Client: A methionine protrudes from a helix in the site on my target, a DUF465 domain-containing protein from Alphaproteobacteria. What suits that greasy side chain and the charged patches nearby?

Target: MGFELSPEEIEAFTAELARLREEHRDLDSAIDALERMGAINQIQVQRLKKRKLYLKDRITQIEDALTPDIIA

Starting nanobody, numbered sequentially: EVQLVESGGRLVRTGGSLRLSCAASGFTSNKYLLGWFRQAPGKEREVVAAILWSTGFSTHASFVKGRFTISRDNAKNTVYLQMNSLKPEDTAVYYCAAADTSSPDKADLKIYWGQGTQVTVSS

Modelled complex:
Amino acid sequence: MGFELSPEEIEAFTAELARLREEHRDLDSAIDALERMGAINQIQVQRLKKRKLYLKDRITQIEDALTPDIIA
Amino acid sequence: EVQLVESGGRLVRTGGSLRLSCAASGFTSNKYLLGWFRQAPGKEREVVAAILWSTGFSTHASFVKGRFTISRDNAKNTVYLQMNSLKPEDTAVYYCAAADTSSPDKADLKIYWGQGTQVTVSS
Repeated sequence: MGFELSPEEIEAFTAELARLREEHRDLDSAIDALERMGAINQIQVQRLKKRKLYLKDRITQIEDALTPDIIA
Repeated sequence: EVQLVESGGRLVRTGGSLRLSCAASGFTSNKYLLGWFRQAPGKEREVVAAILWSTGFSTHASFVKGRFTISRDNAKNTVYLQMNSLKPEDTAVYYCAAADTSSPDKADLKIYWGQGTQVTVSS
């Protein structure tokens, strides 16, 4: 009785994890593209970096929930 | 292959408004960063705004201060730049650009540029 996630919740978290990883990768690539175009100093890049940090935190939380390091 | 065609640049008076369009074709996925850049005579090209094609998340250059808004229309494969409260210092050639953000190897970043459209703001 120690399980906190149903099969449906595991499936939902797995799908959300995939979406968040994709968005994080897209933001990382966008920041790199802006740097290569010489644009990073002129834009409000903090919005992109803040979103990227949020995504990374959320990804970590979901990974922990899905794979509790198999600590049992 | 990706092609970008800008339109809408013209002469406008200070305080006026103008909407630029960038018709895109040849996208192989939704993993592109699109943007507007501008270059005035004797100056380096500078970013105006950028938008992620996949999510619509956007950012603007600090000098824009809310006067310009980048947007997209997925049905028309078009990116827009709405320019309000125009000033003479906004006079420049405006370029649309797209960067392919799907590559796992950042050394292979492909950036595509349009031909540019002239915006002239008179007093």

Consultant: Structures and outcomes here are computed, so each verdict reflects a modelled interface rather than an assay.

Client: Binder Ile111 touches that methionine, target Met37. Does I111V show enhanced predicted affinity?

Consultant: Yes, enhanced, and it becomes the parent sequence. Valine still reaches Met37, though binder Thr101 loses a backbone hydrogen bond to target Ser29. The shorter branched side chain may fit more comfortably.

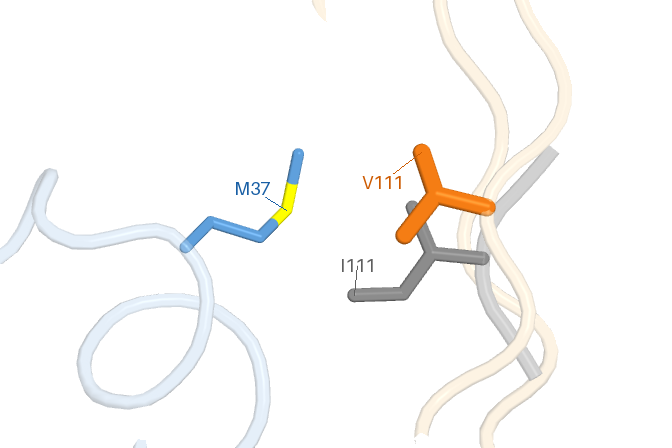
I111V beside target Met37, with the old side chain gray, the new orange and the target blue. Throughout, dashed lines are the polar contacts of just the one model drawn; a bond that most other predictions lack is treated as absent in the text.

Client: Would V111A, trimming that Met37 contact further, strengthen the modelled grip?

Consultant: No, it weakens it, so valine stays. Alanine makes no lasting contact and is probably too short.

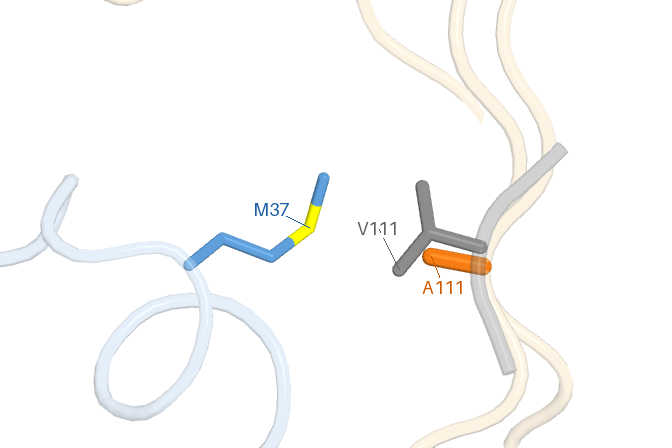
V111A beside target Met37.

Client: Binder Thr101 rests against target Ser29. With T101M, do we lose predicted affinity?

Consultant: No, we gain it, and Met101 joins the parent sequence. It touches target Ser29 and Ala30, probably covering more of the helix with its longer nonpolar chain.

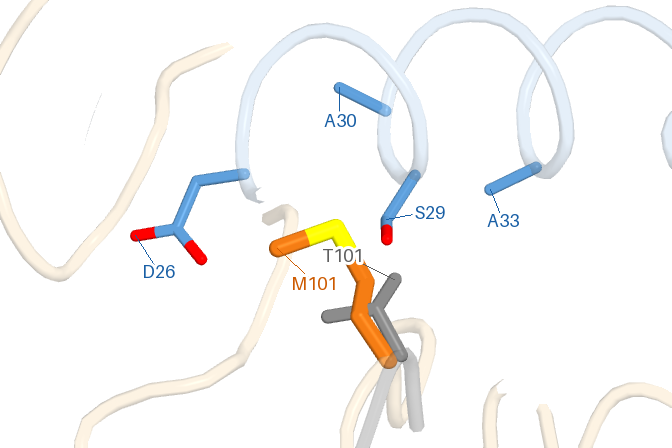
T101M beside target Asp26, Ser29, Ala30 and Ala33.

Client: Binder Phe57 contacts target Leu27, Arg47, Leu48 and Arg51. Does F57E, with M101R at the Ser29 and Ala30 contact, enhance computed affinity?

Consultant: No, it is greatly diminished, and the design cannot be placed reliably. Both substitutions put charge where nonpolar side chains sat, so either could be responsible.

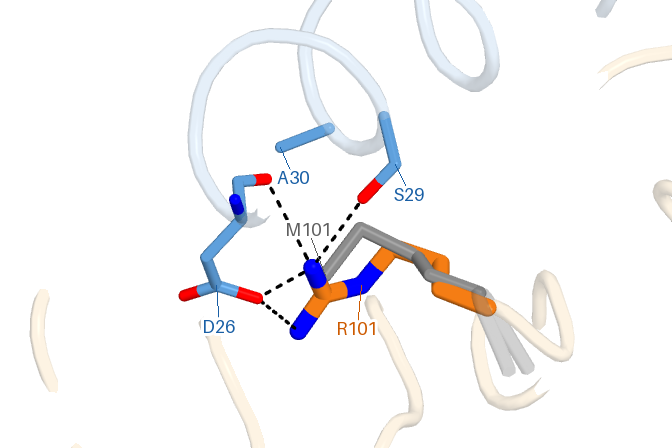
M101R beside target Asp26, Ser29 and Ala30.

Client: Binder Lys31 forms salt bridges with target Glu22 and Asp26. Would K31M strengthen predicted binding?

Consultant: No, it weakens sharply, leaving no trustworthy binding arrangement. Methionine has similar length but no charge, suggesting this acidic pair needs a positive partner.

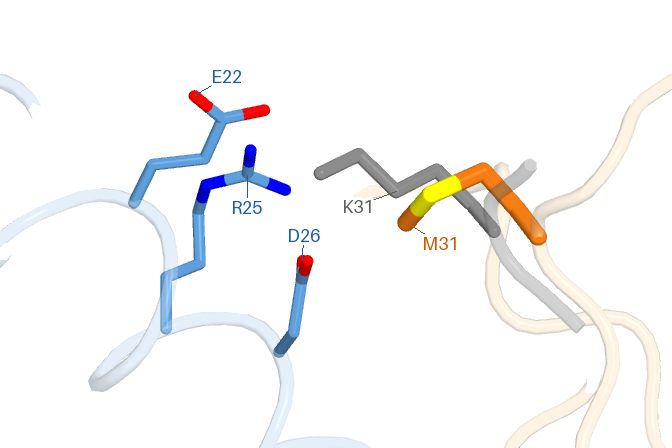
K31M beside target Glu22, Arg25 and Asp26.

Client: Binder Ser54 hydrogen-bonds to target Asp26, and binder Lys106 grazes target Arg36. Do S54R and K106Q together cost affinity?

Consultant: No, predicted affinity is kept, but the parent sequence stands. Arg54 forms salt bridges with target Glu22 and Asp26, and Gln106's backbone bonds to Arg36. Binder Lys31 loses packing against Asp26, so arginine may be competing for acids already served.

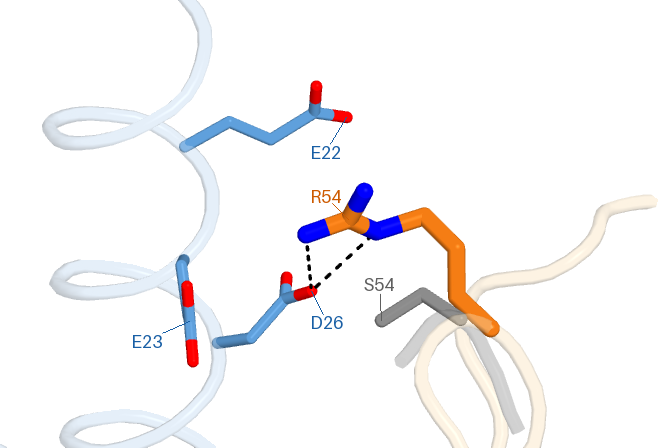
S54R beside target Glu22, Glu23 and Asp26.

Client: Binder Leu52 touches target Asp26 and Leu27, and binder Thr55 touches target Glu23. Does L52I with T55S enhance modelled affinity?

Consultant: Yes, and both enter the parent sequence. Those contacts persist, Ile52 adds target Ala30, and binder Met101 reaches Asp26. Isoleucine's branching may suit the helix better, though neither substitution is tested alone.

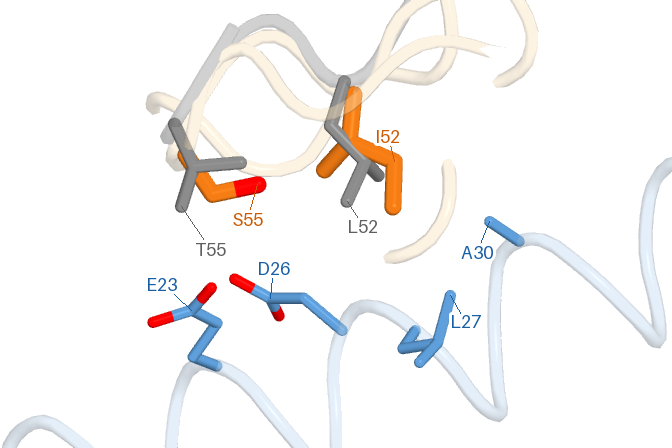
L52I and T55S beside target Glu23, Asp26, Leu27 and Ala30.

Client: Ile52 now covers target Asp26, Leu27 and Ala30, while binder Phe57 meets target Leu27, Arg47, Leu48 and Arg51. Would I52K with F57W strengthen the grip?

Consultant: No, the predicted grip is far weaker, with no dependable placement. Burying lysine's charge could be costly, or tryptophan could be too bulky.

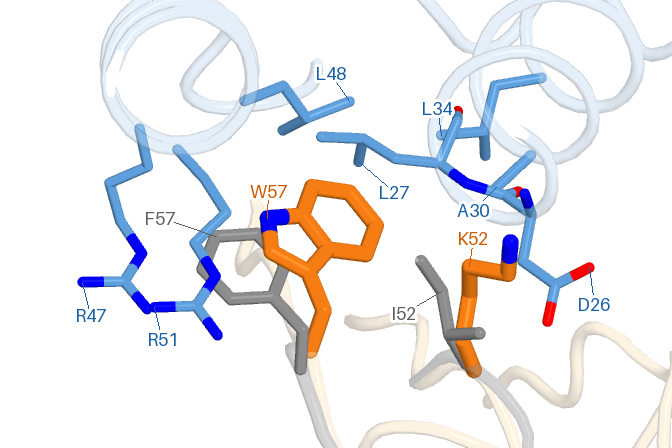
I52K and F57W laid onto the earlier design's pose, beside target Leu27, Ala30, Arg47, Leu48 and Arg51.

Client: K31G replaces the partner of target Glu22 and Asp26, and I52L alters the contact with Asp26, Leu27 and Ala30. Together, do they lose affinity?

Consultant: Yes, computed affinity falls steeply. Gly31 holds no stable contact, and Leu52 misses Ala30. Given K31M, the lost salt bridges are the likelier main cause.

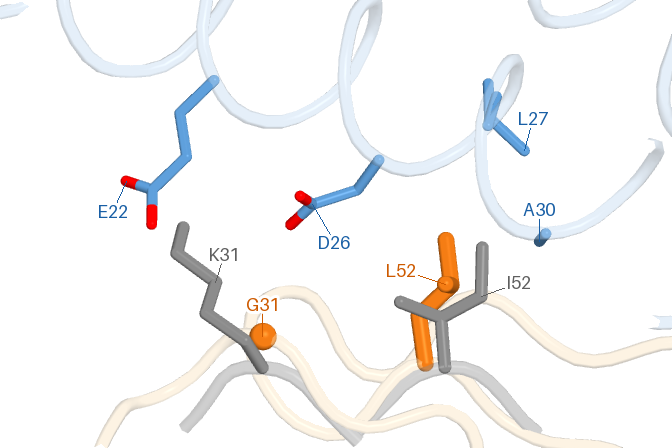
K31G and I52L beside target Glu22, Asp26, Leu27 and Ala30.

Client: Binder Thr59 touches target Ile43 and Leu48 and hydrogen-bonds to Gln44's backbone. Binder Lys106's backbone bonds to target Arg36. Does T59R with K106V enhance predicted affinity?

Consultant: No, it is greatly diminished. Val106 keeps its bond and leans on Arg36. Arg59 lies against target Leu48 and Arg47, while binder Ser58 and His60 lose backbone bonds to Arg47 and Gln44. Repulsion between Arg59 and Arg47 plausibly disturbs this stretch, though valine's share is unknown.

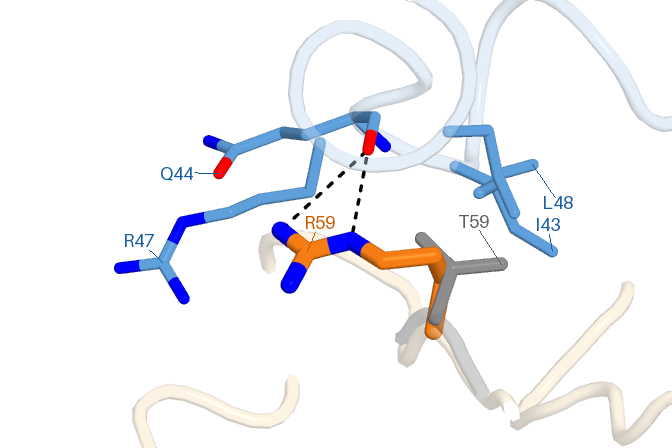
T59R beside target Ile43, Gln44, Arg47 and Leu48.

Client: Binder Ala107 only brushes target Arg36. Would A107W strengthen binding?

Consultant: No, modelled binding stays roughly where it was. Tryptophan also just skims Arg36, so its bulk apparently goes unused.

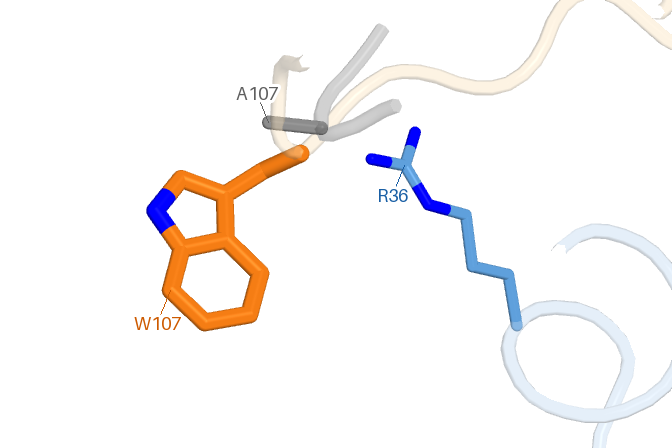
A107W beside target Arg36.

Client: If T59H replaces the threonine against target Ile43, Gln44 and Leu48, do we lose affinity?

Consultant: Yes, predicted affinity falls. His59 touches Gln44 and Leu48 but lacks the hydrogen bond and Ile43 contact. Binder Val47 shifts from target Gln42 and Ile43 toward Ala39 and Ile40. Like arginine, histidine may be too large here.

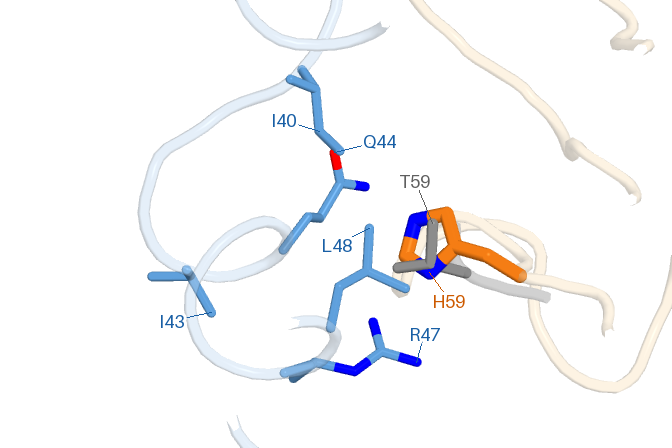
T59H beside target Ile40, Ile43, Gln44, Arg47 and Leu48.

Client: Does A107L, at that faint contact with target Arg36, show enhanced computed affinity?

Consultant: No, comparable, and alanine stays. Leucine scarcely reaches Arg36 either, suggesting a position on the rim.

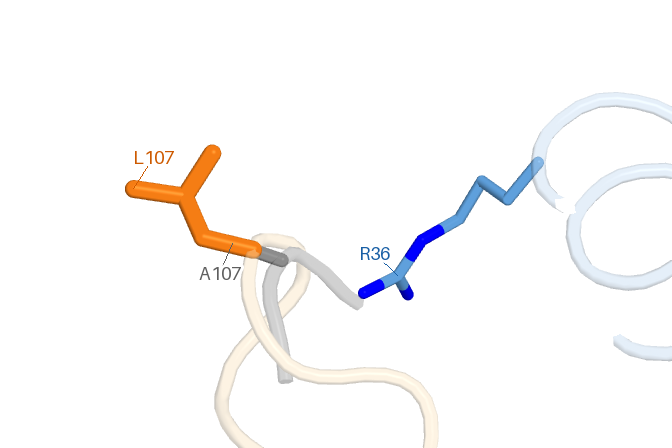
A107L beside target Arg36.

Client: Binder Ser58's backbone bonds to target Arg47, and binder Leu109 covers target Ala33, Arg36 and Met37. Would S58A with L109G strengthen the grip?

Consultant: No, the modelled grip weakens greatly. Ala58 keeps its bond, but Gly109 merely grazes Arg36. Nearby contacts rearrange, with binder Trp113 leaving Met37 and binder Lys106 losing its Arg36 bond. Removing leucine's nonpolar bulk is the likelier cause.

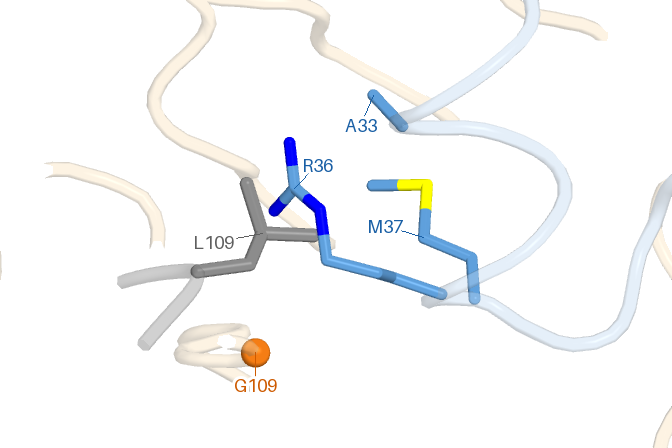
L109G beside target Ala33, Arg36 and Met37.

Client: Binder Lys106 holds target Arg36 through its backbone. With K106Q alone, do we lose affinity?

Consultant: No, predicted affinity is kept, though lysine stays. Glutamine makes the same backbone bond, probably explaining the tolerance.

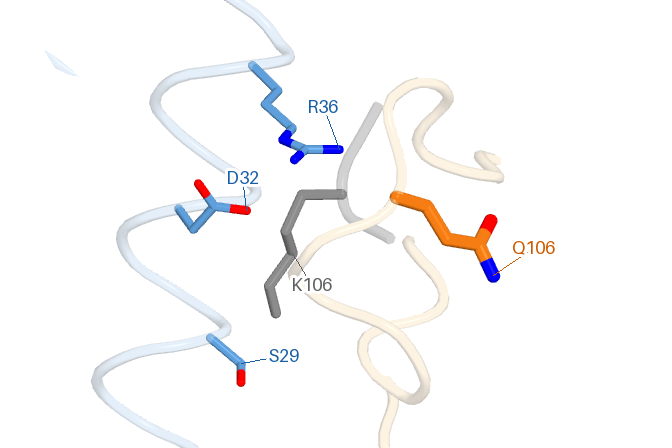
K106Q beside target Ser29, Asp32 and Arg36.

Client: S58D and K106W replace residues whose backbones bond to target Arg47 and Arg36, respectively. Does this design show enhanced predicted affinity?

Consultant: No, comparable, so neither is kept. Asp58 retains its bond and adds a salt bridge to Arg47. Trp106 loses steady contact, and binder Asp105 nears the like-charged target Asp32. Gains and losses may cancel.

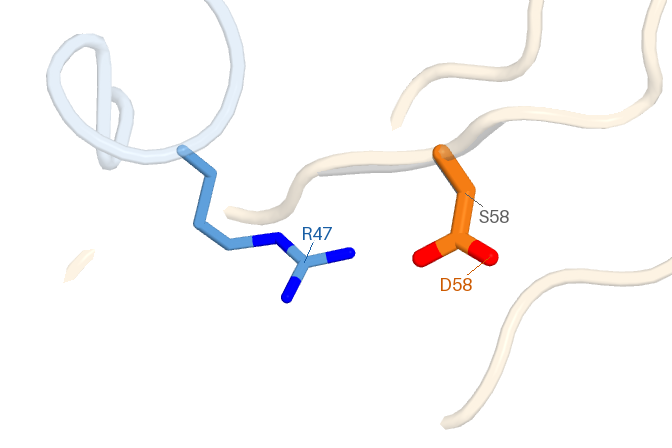
S58D beside target Arg47.

Client: Which design comes out best?

Consultant: The one carrying I111V, T101M, L52I and T55S, which ranks far above the start and has a confidently predicted interface: EVQLVESGGRLVRTGGSLRLSCAASGFTSNKYLLGWFRQAPGKEREVVAAIIWSSGFSTHASFVKGRFTISRDNAKNTVYLQMNSLKPEDTAVYYCAAADMSSPDKADLKVYWGQGTQVTVSS

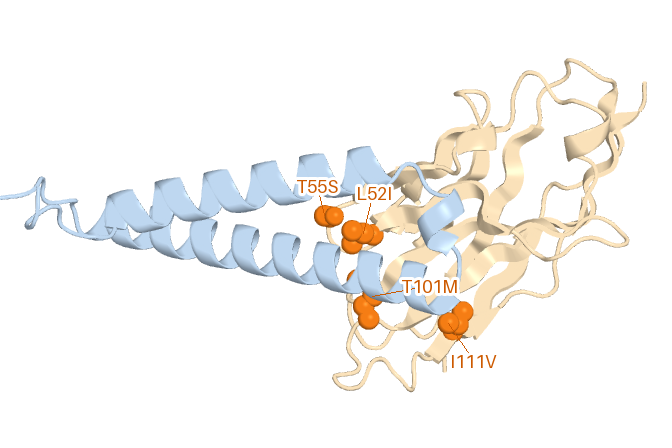
The final complex, with the target pale blue, the binder pale orange and side chains differing from the start as orange spheres.

Client: What does this target want from a binder?

Consultant: The predictions favor a positive charge at binder position 31, facing target Glu22 and Asp26. Along the target helix from Leu27 to Met37, they favor fitted nonpolar side chains: binder Ile52, Met101, Leu109 and Val111, with Phe57 reaching across to target Leu48. At binder position 59 they prefer small, hydrogen-bonding threonine against the target's Ile43 and Gln44 loop, flanked by backbone bonds.

Binder positions 106 and 107 tolerate variety without evident gain. The predictions argue against neutralizing position 31, enlarging 59 or shrinking 111 below valine. Less certainly, since the substitutions come in pairs, they disfavor glycine at 109 and charges at 52, 57 or 101.